Antibody mutants against a bacterial DUF86 domain-containing protein

The target was a bacterial protein containing a DUF86 domain. Its binding site combined several helices and adjoining loops with the tail at the end of the chain.

Target sequence: MNIKLVGSYYTKIVKSLKYLNYTYQRVLQLPVDPTQMSDPEKEVWDGFVTRFARSSDLFLSKFVKAYVRADDPAFDGSFRDHLNRAEKLRLIDSVDPWLEIRELRNVLVHEYSDSDLKNIFEKMIRYTPMVLDLEKRLAHASQGF

The binder was an antibody Fv, with heavy (HC) and light (LC) chains numbered sequentially along each chain.

Starting design: VH: QVQLVQSGAEVKKPGASVKVSCKASGYTFTNSSASWVRQAPGQGLEWMGVIFPSGSTHYAQKLQGRVTMTTDTSTSTAYMELRSLRSDDTAVYYCARKDDSDMLVWGQGTTVTVSS VL: DIQMTQSPSSLSASVGDRVTITCRASEDIYKALSWYQQKPGKAPKLLIYAADSLQTGVPSRFSGSGSGTDFTLTISSLQPEDFATYYCQQGVYGATFGQGTKLEIK

Predicted starting complex, target first:
Amino acid sequence: MNIKLVGSYYTKIVKSLKYLNYTYQRVLQLPVDPTQMSDPEKEVWDGFVTRFARSSDLFLSKFVKAYVRADDPAFDGSFRDHLNRAEKLRLIDSVDPWLEIRELRNVLVHEYSDSDLKNIFEKMIRYTPMVLDLEKRLAHASQGF
Amino acid sequence: QVQLVQSGAEVKKPGASVKVSCKASGYTFTNSSASWVRQAPGQGLEWMGVIFPSGSTHYAQKLQGRVTMTTDTSTSTAYMELRSLRSDDTAVYYCARKDDSDMLVWGQGTTVTVSS
Amino acid sequence: DIQMTQSPSSLSASVGDRVTITCRASEDIYKALSWYQQKPGKAPKLLIYAADSLQTGVPSRFSGSGSGTDFTLTISSLQPEDFATYYCQQGVYGATFGQGTKLEIK
Repeated sequence: MNIKLVGSYYTKIVKSLKYLNYTYQRVLQLPVDPTQMSDPEKEVWDGFVTRFARSSDLFLSKFVKAYVRADDPAFDGSFRDHLNRAEKLRLIDSVDPWLEIRELRNVLVHEYSDSDLKNIFEKMIRYTPMVLDLEKRLAHASQGF
Repeated sequence: QVQLVQSGAEVKKPGASVKVSCKASGYTFTNSSASWVRQAPGQGLEWMGVIFPSGSTHYAQKLQGRVTMTTDTSTSTAYMELRSLRSDDTAVYYCARKDDSDMLVWGQGTTVTVSS
Repeated sequence: DIQMTQSPSSLSASVGDRVTITCRASEDIYKALSWYQQKPGKAPKLLIYAADSLQTGVPSRFSGSGSGTDFTLTISSLQPEDFATYYCQQGVYGATFGQGTKLEIK
């Protein structure tokens, strides 16, 4: 496993977090209920949802895998096994919030009722601070110590 | 409180090897990496490498083939061995680890002198 | 490998002065940059991580800034205990230190 891969994903994640934070600040000023959104407001929400999914995927699918394999190159397991290992290595505080964040990205590939979308959007708003916090948390993990 | 206590000073001849120990107390050794950094007299800090809890290691490119880092979890001790010593390996060798609060803790340093 | 270049190599300043030390990375490291203080005969001490985040217990006169390739450590009002050598360190794995900046008090 290329140990520099952890650092490479860190720089990609933090660039993605900049875009996520920009759209996050905008959606905080908008309705969360799709039935109350104008077309321009829906476009802003689409941008936020896309940036949320991109940032969380870079972390969950790339960084976590690289980090766990930097510790144990032979590590093989499920997505949950990778998160359990990341928790033991103190990369994350708890597995369950990150499993839920992973599930929220399903909004990009499935059709949902307006009621279900409202709930998904509310959860994304609630979880975004934890995703944005990765900038500082992963800087510690990438120090080579 | 976490403390890292390193082995004492060493004087070696060129071509020999040195093994420096770093014992942790008040800390669960199996859950954090141990890193080694050295500093030649009057010079800056040089990162040597890291050993992860699983025993996996990553070394600075210039030291590949000459350095071995190990751990003994039963004694909470990390070791760094440098082989085929040269005079430019004369330095203070530090170990460093993160404690339970992610605070970086350093050992006191071990002076290794390589002279003929 | 990522090379880290500090400037200046040494400087002299008086108590109360504002001091600025710079660090340049050979590649974009975004904010994966730490600053350390080292006093003679002592192990290094972490001051700043993630380019601009102050480590717990470090006085507020220390600050960091920058992203990408250019970074700055600032001491807003130099104190006698700040006499030391300062190092930047990149955090894109493979931990590389700058060559150091020796701060001497006039």

All structures and binding effects here were computed, and experiments would be needed to confirm them. At the start, the target's tail, Gln143 to Phe145, lay between the antibody chains. HC CDR-H2 met the target around Ala70 and Asp71, while LC CDR-L1 and CDR-L3 lay along its first helix.

The first mutant carried HC L104Y in CDR-H3, where leucine had packed against target Phe145. Computed binding fell sharply, and the starting design was kept. No reliable pose emerged, so the new contacts were unknown, but the larger tyrosine may have crowded the space that held Phe145.

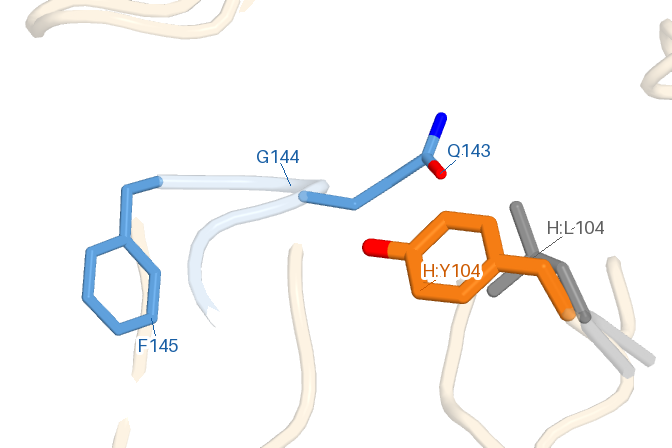
HC L104Y beside target Gln143, Gly144 and Phe145, with the old side chain gray, the new one orange and target residues blue. These views use one predicted model apiece and draw its polar contacts as dashes; the text follows the consensus of the predictions, so the two can differ.

HC M103R replaced a CDR-H3 methionine that had no consistent contact with the target. The mutation was predicted to strengthen binding, and this became the best design so far. Arginine made no lasting contact either. Elsewhere, LC Ala50 reached target Lys136, LC Val92 reached Tyr10, and LC Tyr93 traded Ile3 for Gly7. The effect was presumably indirect, and the contacts did not reveal its cause.

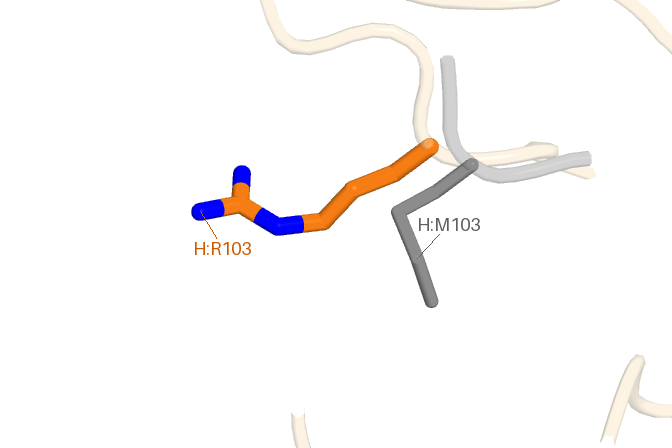
HC M103R, with no target residue near enough to be drawn.

LC G94K added a long, charged side chain to CDR-L3, where glycine had only grazed target Ser142 and Gln143. The result was a large predicted loss, and glycine stayed. The complex could not be placed with confidence. Lysine may have lacked room, or the loop may have needed a backbone shape that glycine adopts more easily.

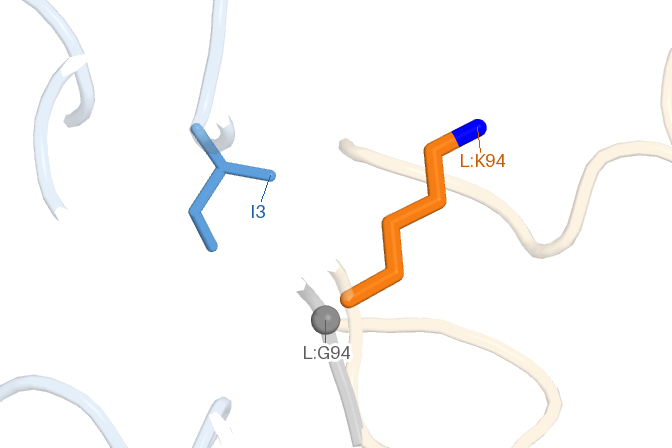
LC G94K near target Ile3.

HC A96Y enlarged a CDR-H3 residue that had rested against target Phe145. Computed binding was essentially unchanged, so alanine was retained. Tyrosine packed against Gly144 and Phe145 and hydrogen-bonded to the latter's backbone. Phe145 also met HC Phe52 but lost HC Ser35 and Val37, suggesting that the tail had shifted and exchanged one set of contacts for another.

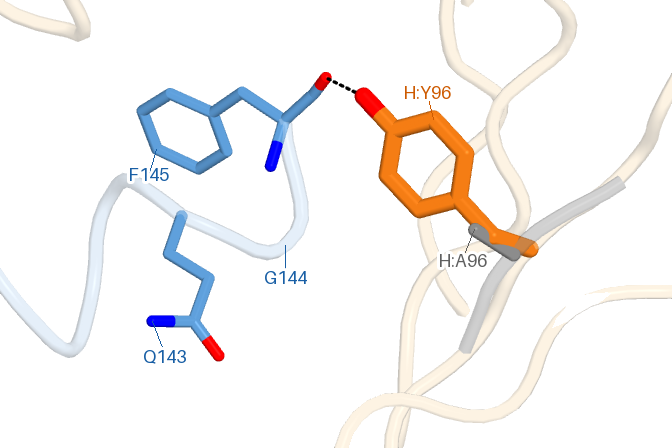
HC A96Y with target Gln143, Gly144 and Phe145.

In CDR-L1, LC Y30L removed a ring that had lain against target Thr11 and Val14. This mutant was predicted to bind worse and was set aside. Leucine still touched both residues and added Tyr10, so the contacts alone did not explain the result. A broad, flat ring may have covered the helix surface better than a branched side chain.

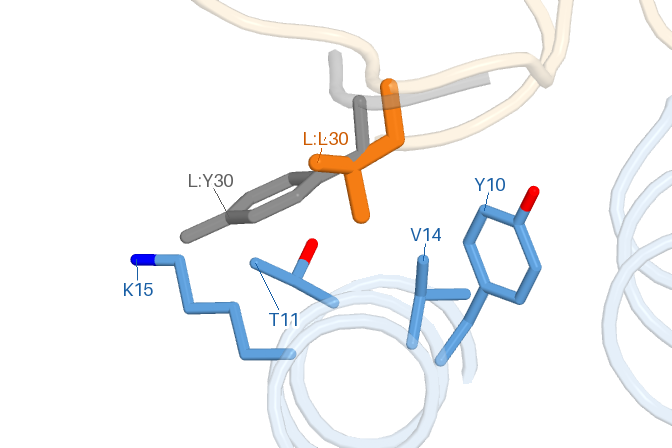
LC Y30L facing target Tyr10, Thr11, Val14 and Lys15.

HC S56N changed a CDR-H2 serine that had touched target Asp71 and hydrogen-bonded to its backbone. Computed binding went up, making this the best design so far. Asparagine instead bonded to the backbone of Ala70 and packed against Pro73, while nearby HC Ser54 exchanged its bond to the Asp71 backbone for one to Arg85. The longer amide probably reached a better position on this stretch of the target.

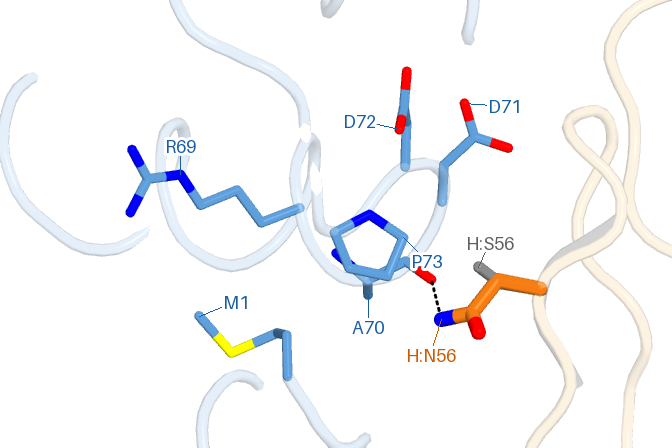
HC S56N among target Ala70, Asp71, Asp72 and Pro73.

HC S54V altered that nearby serine, which had packed against target Asp71 and hydrogen-bonded to Asp71 and Arg85. The mutation was expected to reduce affinity and was not kept. Valine preserved the bond from its own backbone to Asp71 and packed against Asp71 and Asp72, but lacked the hydroxyl's bonds. LC contacts with target Lys136 were also lost. Its branched bulk may have fitted poorly enough to shift the antibody.

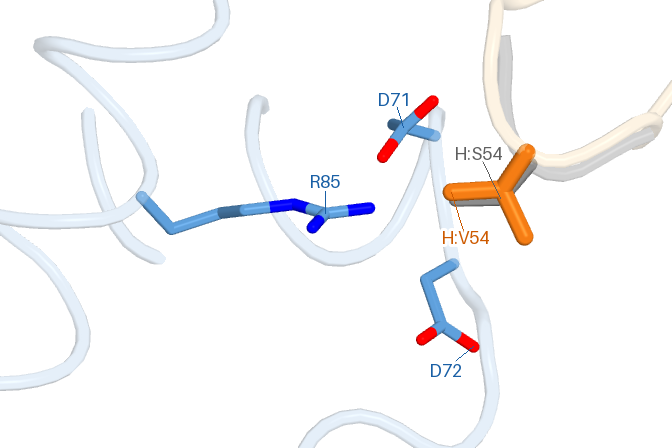
HC S54V next to target Asp71, Asp72 and Arg85.

With HC N56K, lysine replaced the asparagine that had bonded to the backbone of target Ala70 and touched Pro73. Computed binding dropped steeply, and asparagine remained. Lysine only brushed Ala70, Asp71 and Pro73, forming no salt bridge despite the nearby aspartate. This position apparently suited a compact group bonding to the target's backbone better than a long, flexible charge.

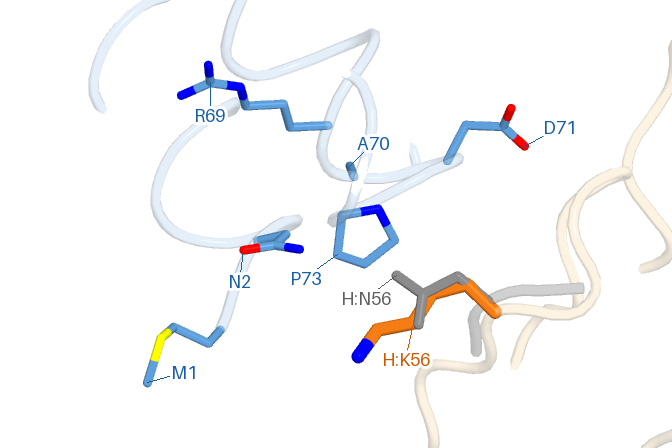
HC N56K near target Arg69, Ala70, Asp71 and Pro73.

HC F52V shrank a CDR-H2 residue whose ring had covered target Ala70 and Asp71. It was predicted to weaken binding, so the ring stayed. Valine reached only Asp71, and HC Ser54 lost its hydroxyl's bonds to the Asp71 and Arg85 side chains. Valine was probably too short to span this surface.

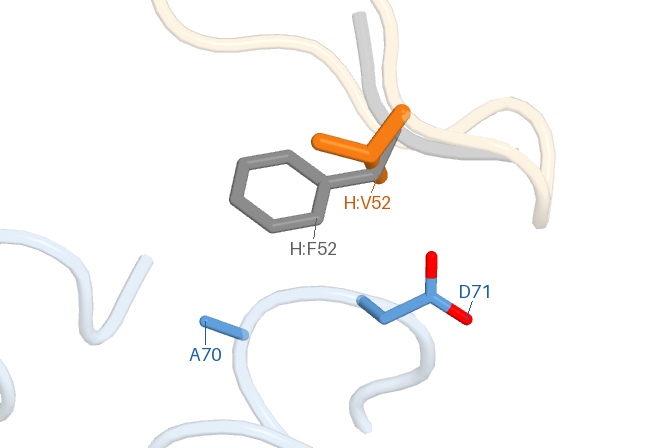
HC F52V opposite target Ala70 and Asp71.

HC S54A removed just the hydroxyl from the serine that had bonded to target Asp71 and Arg85. This brought a predicted gain, and the mutant became the best design so far. Alanine kept the backbone bond to Asp71 and packed against Asp71 and Asp72, while HC Asn56 gained contact with Asp71. Since valine had made the same contacts at position 54, size seemed to matter more than the missing hydroxyl. A small methyl group could nestle in without having to shed bound water as a hydroxyl must.

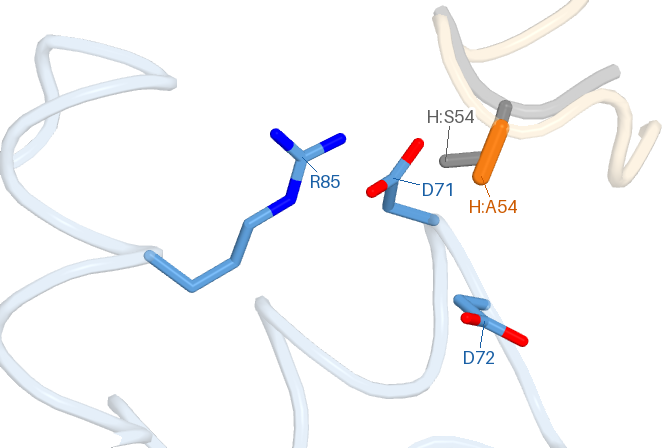
HC S54A beside target Asp71, Asp72 and Arg85.

HC L104Y was then tried on this background, where leucine still packed against target Phe145. The mutant was predicted to bind far worse and was dropped. This time contacts could be seen: tyrosine touched Gln143 instead, and Phe145 left HC Ser35 and Val37 while meeting HC Phe52. Tyrosine had likely displaced Phe145 without, as at position 96, offering it a replacement contact of its own.

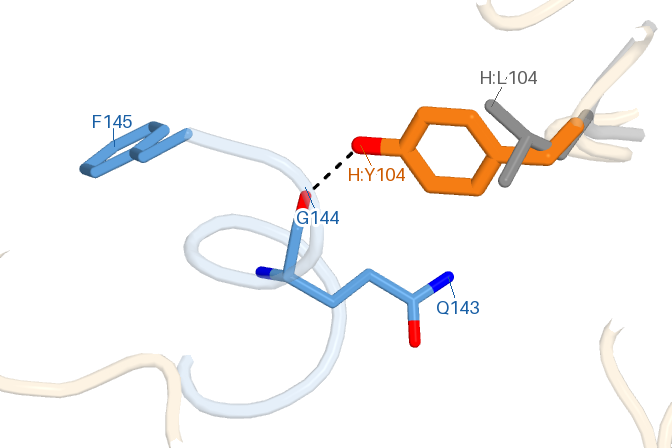
HC L104Y with target Gln143, Gly144 and Phe145.

LC V92F placed a ring in CDR-L3, where valine had packed against target Gly7 and Tyr10. Computed binding held about level, and valine was kept. Phenylalanine touched the same residues. CDR-L3 gained contacts with the target's tail, but HC Phe52 and His58 lost theirs with Ala70, so the changes may have cancelled out.

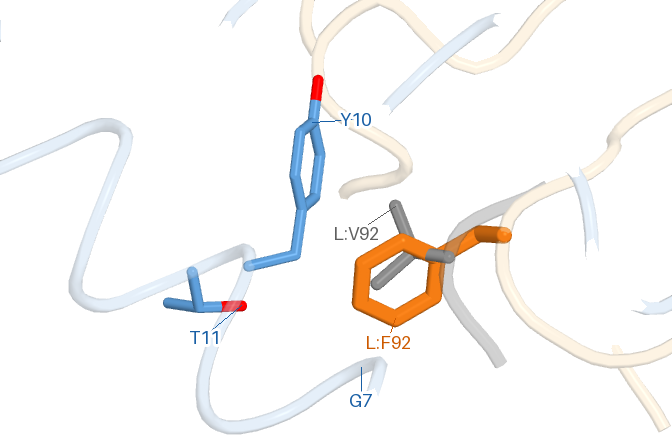
LC V92F against target Gly7, Tyr10 and Thr11.

LC K31D reversed the charge of a CDR-L1 residue that had touched target Glu135. Computed binding went down, and lysine stayed. Aspartate gained a hydrogen bond to target Tyr10 but put its negative charge close to Glu135. Repulsion probably outweighed the new bond.

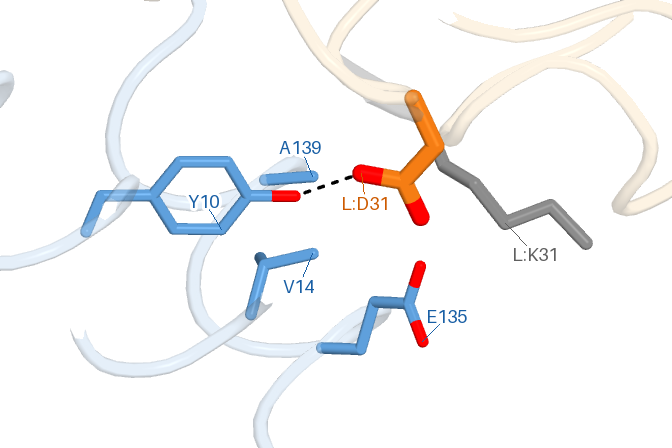
LC K31D near target Tyr10, Val14, Glu135 and Ala139.

HC V50E introduced an acid into CDR-H2, where valine had made only glancing contact with target Gly144. The mutation was expected to reduce affinity greatly and was not carried forward. No dependable pose was obtained. One possible reason was the cost of burying an unpaired charge beside the tail.

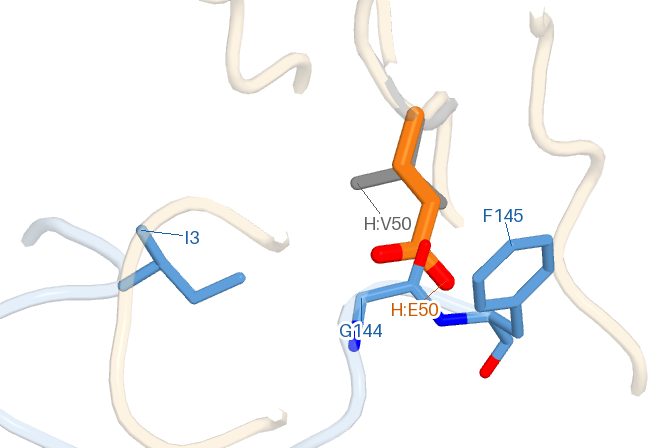
HC V50E, overlaid on the earlier design's pose, with target Ile3, Gly144 and Phe145.

HC N31Q lengthened a CDR-H1 side chain that had rested on target Lys88. There was no clear predicted gain or loss, so asparagine remained. Glutamine hydrogen-bonded to target Arg85 instead, apparently an even exchange.

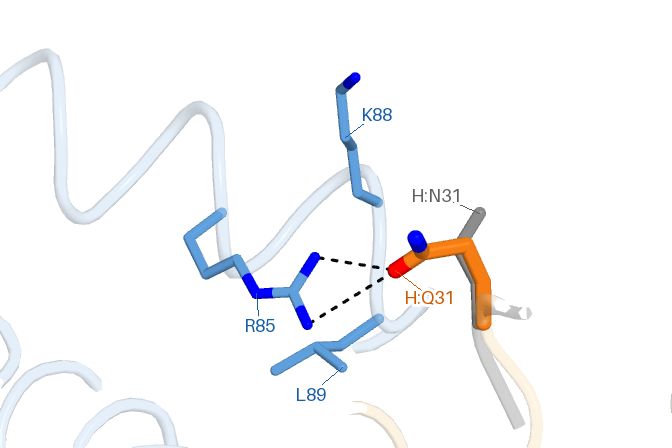
HC N31Q near target Arg85, Lys88 and Leu89.

HC F52V was retested with HC Ala54 in place, the ring still covering target Ala70 and Asp71. Again the mutant was predicted to bind worse, and phenylalanine was retained. Valine missed Ala70, and HC Asn56 lost contact with Asp71. The repeat suggested that the ring's coverage mattered whether position 54 held serine or alanine.

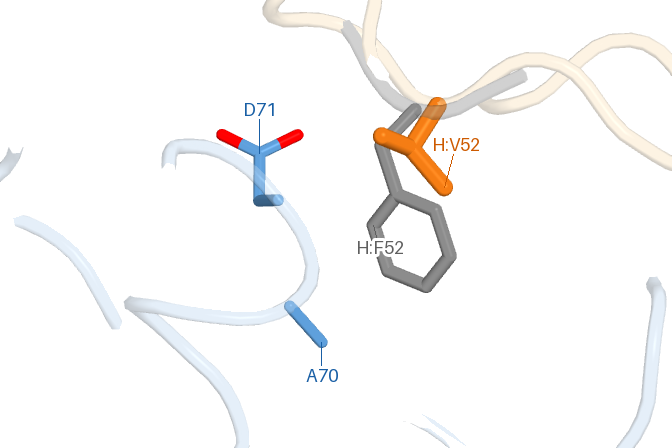
HC F52V facing target Ala70 and Asp71.

The best design overall carried HC M103R, S56N and S54A. It was predicted to bind far better than the start, with moderate confidence in the modelled interface.

Final design: VH: QVQLVQSGAEVKKPGASVKVSCKASGYTFTNSSASWVRQAPGQGLEWMGVIFPAGNTHYAQKLQGRVTMTTDTSTSTAYMELRSLRSDDTAVYYCARKDDSDRLVWGQGTTVTVSS VL: DIQMTQSPSSLSASVGDRVTITCRASEDIYKALSWYQQKPGKAPKLLIYAADSLQTGVPSRFSGSGSGTDFTLTISSLQPEDFATYYCQQGVYGATFGQGTKLEIK

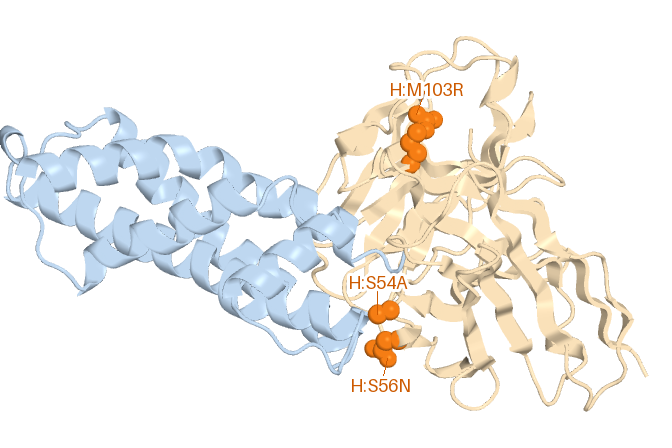
The whole final complex, with the target pale blue, the binder pale orange and side chains that differed from the start as orange spheres.

The predictions favored a binder that cradled target Phe145 among HC Ser35, Val37, Trp47, Ala96, Lys98, Leu104 and Trp106, with LC Ser34 and Gln89 hydrogen-bonding to Gln143. Around this tail they favored leucine at HC 104, valine at HC 50 and glycine at LC 94. The largest predicted losses there came from tyrosine, glutamate and lysine, respectively.

Against target Ala70 to Pro73, they favored an aromatic ring at HC 52, tiny alanine at HC 54 and a compact amide at HC 56, and disfavored valine at 52 or 54 and lysine at 56. On the helices, they preferred tyrosine to leucine at LC 30 and lysine to an acid at LC 31, beside target Glu135. Arginine was favored at HC 103 despite having no steady target contact, while the larger side chains tried at HC 31, HC 96 and LC 92 offered no predicted advantage.